Scientist: The target is an excisionase family DNA-binding protein from Carnobacteriaceae, or possibly one domain of it. Its sequence is: MSELITAMPKRAYNLKETAAILDISYHSLRALIDVGAIRPIFLPQAKITDAEIDKFLQNVQKDGEKYKELLEENNRRVSAKKPTTEEDKVETLEVAR

The starting design is an 81-residue minibinder: SPPPSNEEIFFMAWDAIDEVGDEGGREYGLSPDQIERVENRLAAALDDIWAENRERLKNSEDTAALLRELFAARFERIIAQ

This is the structural model for those sequences.
Amino acid sequence: MSELITAMPKRAYNLKETAAILDISYHSLRALIDVGAIRPIFLPQAKITDAEIDKFLQNVQKDGEKYKELLEENNRRVSAKKPTTEEDKVETLEVAR
Amino acid sequence: SPPPSNEEIFFMAWDAIDEVGDEGGREYGLSPDQIERVENRLAAALDDIWAENRERLKNSEDTAALLRELFAARFERIIAQ
């Protein structure tokens, strides 16, 4: 239920509920959290407040191309963090000497 | 060293889900679509796994390894269905 006419609407949602409210996959929600477009609170488990959902929707409505670019950039960054097996040993040696 | 924060545990859990899904997918010969569905089910179980194991996660010497173990066990339950 995305629009509530109940007496006491929820103020915070878990990740499953948030993904359903936004009609997106968990992977998409993770990407939005990774780039800072949606900021959870921890109680101690992650929750997304109704205010954060509203803020995100307003921001996407105003400047959706920005968020499209952020998600594409994050996808490239995450893909680069998964190097093939042979290269892991070579690229890790730039520590202080 | 200090125990990880709740935010750190959250991101470690997402990393564990990715690793378990990839490793289990190779082991069981799952297609990319099957892996995604299993990973979605693992992600949906995150709150339950965290709540069931709160003290273990706080007290673990290697929280990332514990999370991988917990999600690997959940992966096996999903596959067995």

Where does it sit?

Colleague: Its first two helices lie against a site that includes the target's helical residues L15, Y26, H27, R30 and I33 and a loop carrying F42, P44, Q45 and A46. All structures and effects here are computed, not measured. Each variant is built on the best design so far, the template, and compared with it.

Scientist: What does W14D+E39H+D47S do to the binder?

Colleague: It is predicted to bind worse. In the template, W14 on the first helix rests against the target's L15, Y26 and R30, while on the second, E39 hydrogen-bonds to target H27 and D47 to target Q45. The variant has no reliable pose, and the blame cannot be divided.

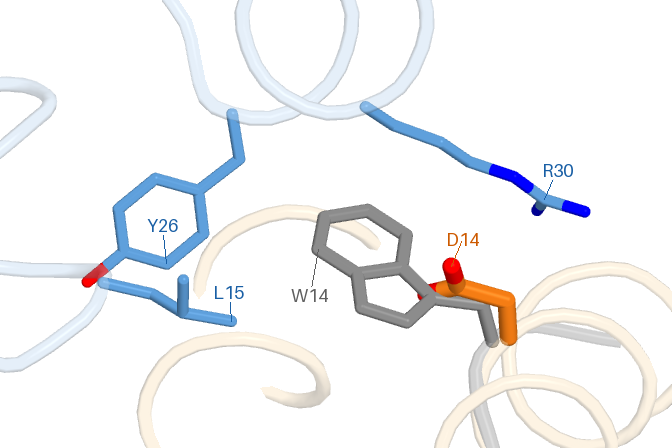
W14D overlaid on the template pose near target L15, Y26 and R30, with the old side chain gray, the new orange and target residues blue. Each close-up shows one of several predicted models, with close polar atoms joined by dashes; some don't hold up in repeat predictions, and the text doesn't count them.

Scientist: And W14V+A51T+R54V?

Colleague: The calculation strongly favors it, so it becomes the template. V14 keeps the packing and backbone hydrogen bond with target R30 but gives up L15 and Y26. T51 gains a hydrogen bond to target Q45 as binder D47 loses its own, and V54 has no lasting contact. A smaller residue at 14 or the new hydroxyl may help, but neither is isolated.

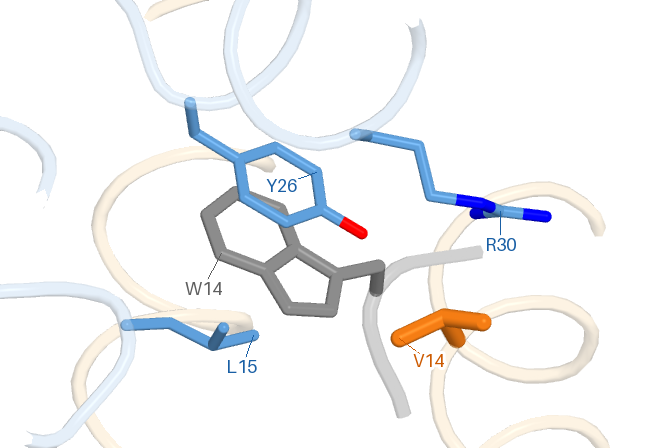
W14V beside target L15, Y26 and R30.

Scientist: What about N6R?

Colleague: Its predicted effect is strongly negative. N6, early in the first helix, nestles against target F42 and P44, and with arginine the binder cannot be placed reliably. The long, charged side chain may not fit beside that loop.

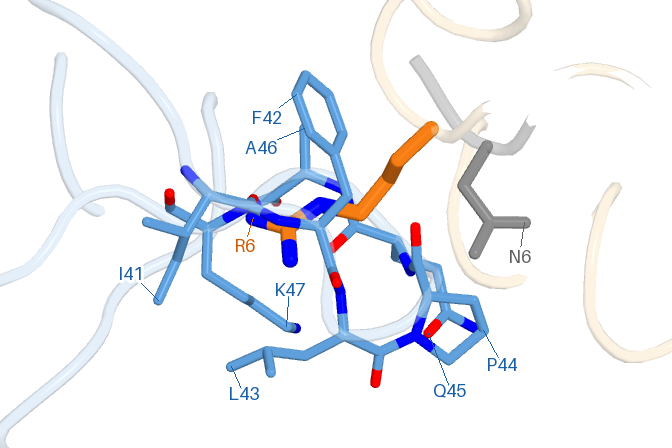
N6R overlaid on the template pose, along target residues I41 to K47.

Scientist: How does F10A+I35L+A44R fare?

Colleague: It is heavily disfavored by the calculation, with no dependable pose. F10 covers a hydrophobic patch of target L15, I33, F42 and A46, whereas binder I35 and A44 only graze target K82 and K16, respectively. Losing the ring is a plausible cause, though the other mutations could contribute.

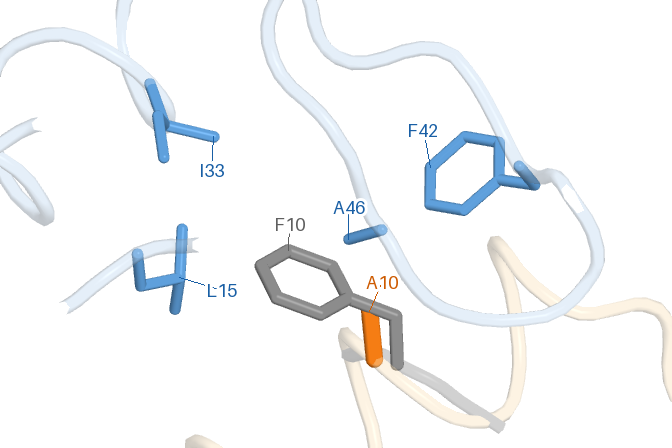
F10A overlaid on the template pose, with target L15, I33, F42 and A46.

Scientist: L46Y?

Colleague: That is predicted to bind much worse. L46, on the second helix, hardly reaches target L15; tyrosine meets target Q45 and A46, and the binder shifts. Making room for the ring may disturb the fit elsewhere.

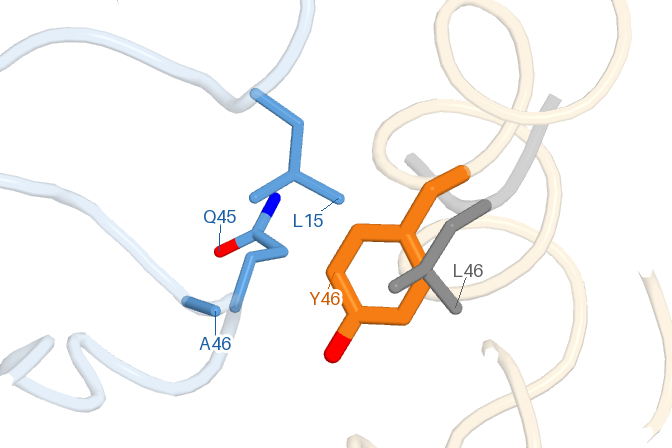
L46Y with target L15, Q45 and A46.

Scientist: What happens with W50I?

Colleague: The calculation disfavors it. W50 spans target P44 and Q45, while isoleucine reaches only Q45 and the pose moves. Aromatic rings stack well on proline, which may matter in this template.

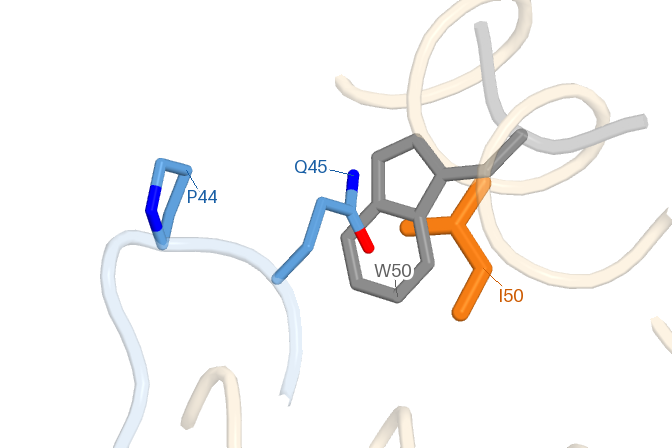
W50I beside target P44 and Q45.

Scientist: And D47P?

Colleague: It is predicted to be very harmful. In the template, D47 hydrogen-bonds to target N14, touches Q45 and forms a salt bridge with target K47. Proline's side chain can make neither polar interaction and may distort the second helix, which could explain why no convincing pose emerges.

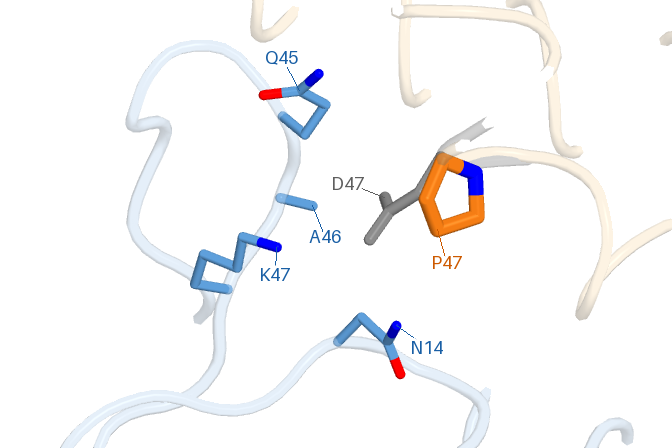
D47P overlaid on the template pose, with target N14, Q45, A46 and K47.

Scientist: What of P32N+A43K+W50M?

Colleague: Predicted binding is much worse, and the placement is uncertain. P32 only brushes target K82, but A43 sits against target Y26, and W50 against target P44 and Q45. Lysine may crowd Y26, or methionine may replace the ring poorly; the effects cannot be separated.

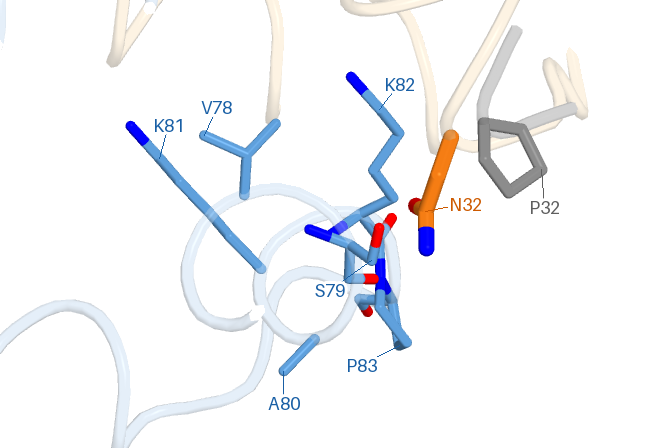
P32N overlaid on the template pose, near target residues V78 to P83.

Scientist: E7I+F10Y+I35D?

Colleague: The calculation strongly disfavors this variant, which lacks a trustworthy pose. In the template, E7 leans on target F42, F10 occupies the hydrophobic patch, and I35 is peripheral. Burying a tyrosine hydroxyl could be costly, as could aspartate within a helix, but no mutation is tested alone.

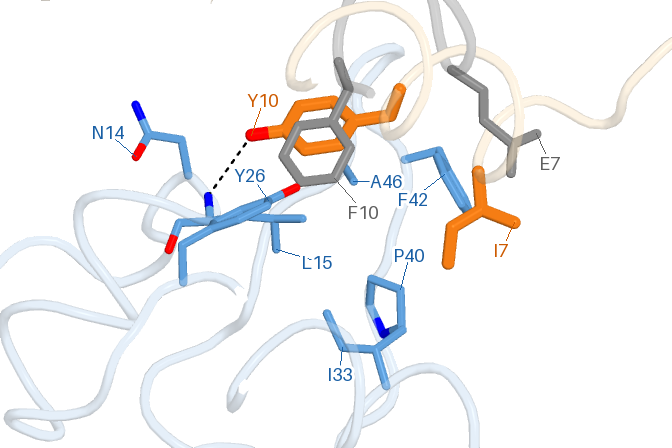
F10Y and E7I among target residues including L15, I33, F42 and A46.

Scientist: How about E36Y?

Colleague: The predicted effect is large and negative. E36, on the second helix, scarcely meets target H27, whereas tyrosine lies against H27 and V78 and the binder moves. As with L46Y, the added contact may come at the expense of the overall fit.

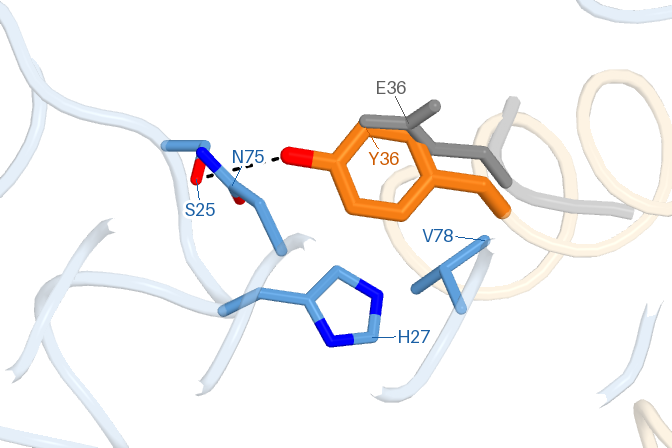
E36Y near target S25, H27, N75 and V78, with the old binder overlaid on the new pose.

Scientist: What does V14D do?

Colleague: It is predicted to bind far worse. V14 lies against target R30 and makes a backbone hydrogen bond with it, but the aspartate variant has no credible pose. An acid might seem a natural partner for arginine, yet binder D15 and D18 already pair with R30 in the starting design. Another negative charge may repel them while removing useful nonpolar surface.

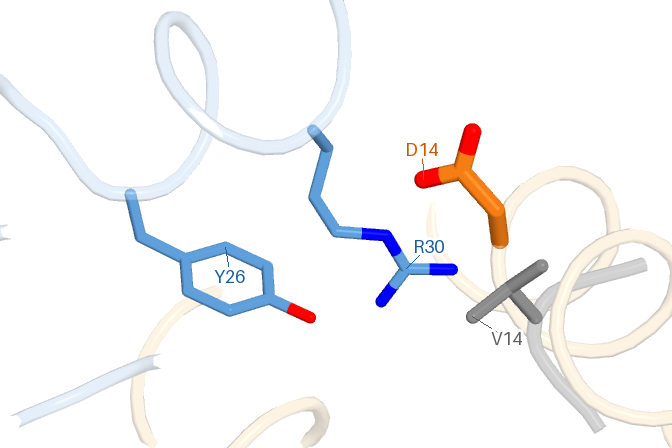
V14D beside target Y26 and R30.

Scientist: And E39F?

Colleague: It is predicted to bind better and is carried forward. A hydrogen bond to target H27 gives way to packing against both Y26 and H27, suggesting that these rings suit an aromatic partner. Target Y26 also gains contact with binder I17 and a hydrogen bond with binder D18.

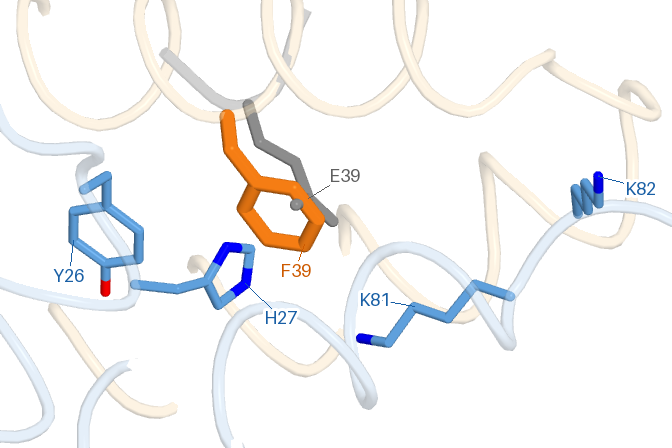
E39F with target Y26, H27, K81 and K82.

Scientist: What about V14L?

Colleague: The calculation favors it, making it the template. Leucine keeps valine's packing against target R30 and its backbone hydrogen bonds to Y26 and R30. The binder repositions, and its D47 stops touching target Q45. The contacts do not explain the gain, though a somewhat longer aliphatic side chain may fill the space better, and leucine generally suits a helix better than valine.

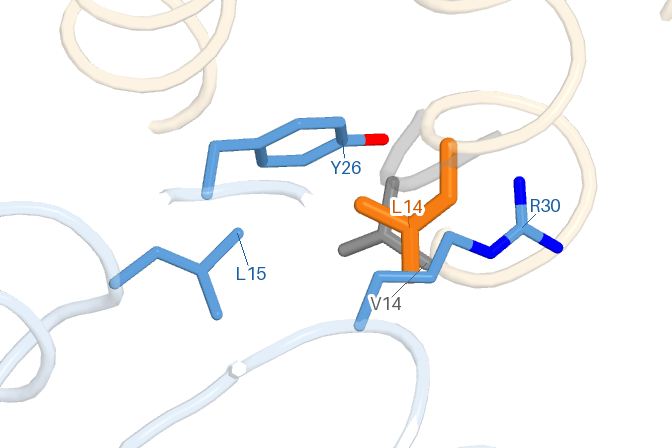
V14L beside target L15, Y26 and R30.

Scientist: How does W50I fare on this template?

Colleague: Here it is predicted to be harmless but no improvement, so W50 stays. Isoleucine again keeps target Q45 and loses P44. Elsewhere, binder N40 gains a hydrogen bond to the backbone of target Y26, while binder F10 loses contact with target I33. The new bond may offset the losses; since this mutation was disfavored earlier, its cost appears to depend on the rest of the interface.

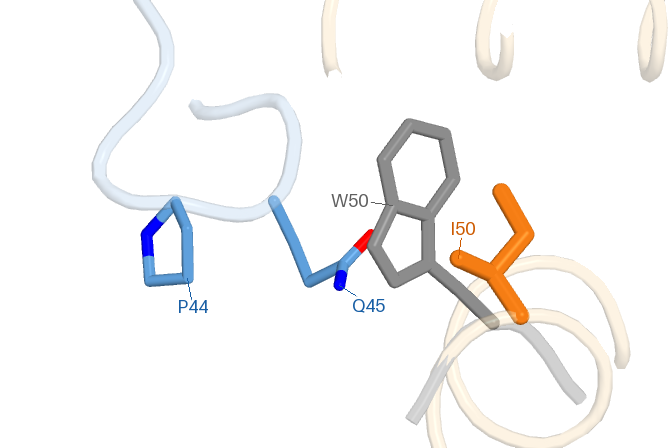
W50I with target P44 and Q45.

Scientist: And F39L?

Colleague: The predicted effect is strongly negative. F39 rests against target Y26 and H27, and with leucine the placement becomes unreliable. Being hydrophobic is apparently not enough here; the size or flat face of the ring may be what counts.

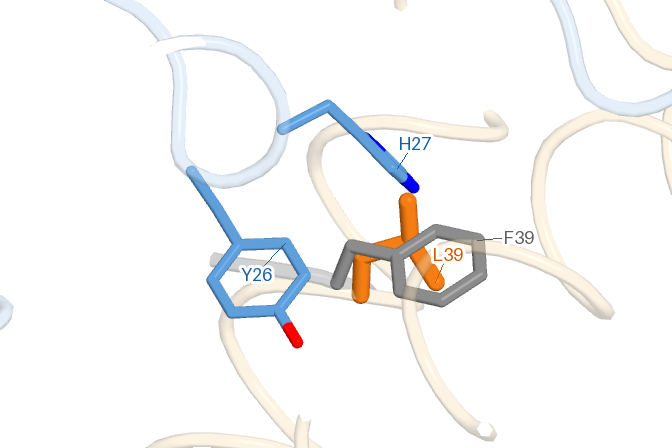
F39L overlaid on the template pose, with target Y26 and H27.

Scientist: What happens with A44Q?

Colleague: It is predicted to be very harmful. In this template, A44 on the second helix sits against target K16, and the glutamine variant cannot be positioned with confidence. There may be room only for a small side chain, which would also fit the earlier variant containing A44R.

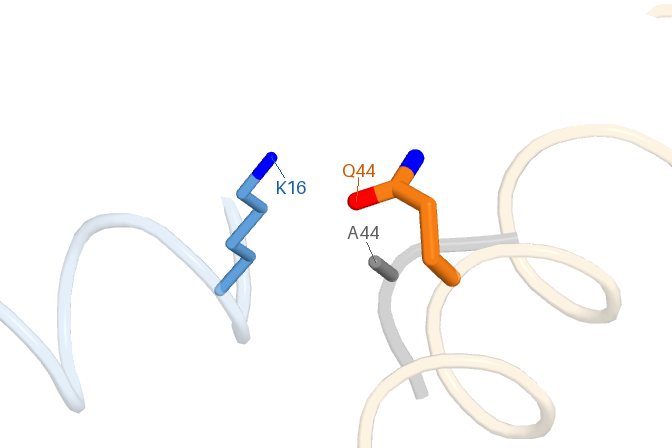
A44Q overlaid on the template pose, beside target K16.

Scientist: Which design comes out best overall?

Colleague: The one carrying W14L+E39F+A51T+R54V relative to the start. It is predicted to bind far better than the starting design, with a confidently modelled interface. Its sequence is: SPPPSNEEIFFMALDAIDEVGDEGGREYGLSPDQIERVFNRLAAALDDIWTENVERLKNSEDTAALLRELFAARFERIIAQ

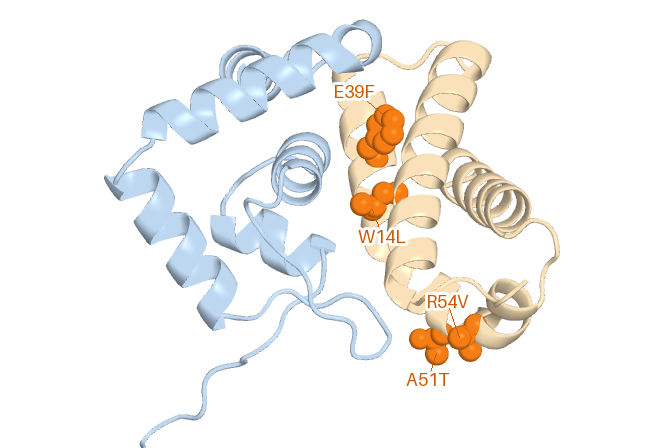
The whole final complex, with the target pale blue, the binder pale orange and the side chains that differ from the start as orange spheres.

Scientist: So what does this target want from a binder?

Colleague: On the binder's first helix, the predictions favor a medium-sized aliphatic residue at 14 against target R30, leucine ahead of valine, with D15 and D18 nearby to form salt bridges. They favor keeping a compact residue at 6 beside target F42 and P44. Phenylalanine at 10 covers target I33, P40, F42 and A46 and appears important, though it only changes alongside other mutations.

On the second helix, they favor an aromatic ring at 39 against target Y26 and H27, a small residue at 44 and perhaps 43, and aspartate at 47 facing target N14 and K47. Binder W50 and T51 meet the target loop at Q45, although isoleucine is tolerated at 50 in the best design and the contribution of T51 is not isolated.

They disfavor an acid at 14, arginine at 6, leucine in place of the ring at 39, proline at 47, and tyrosine at 36 or 46, where extra contact comes with a displaced binder and much worse predicted binding.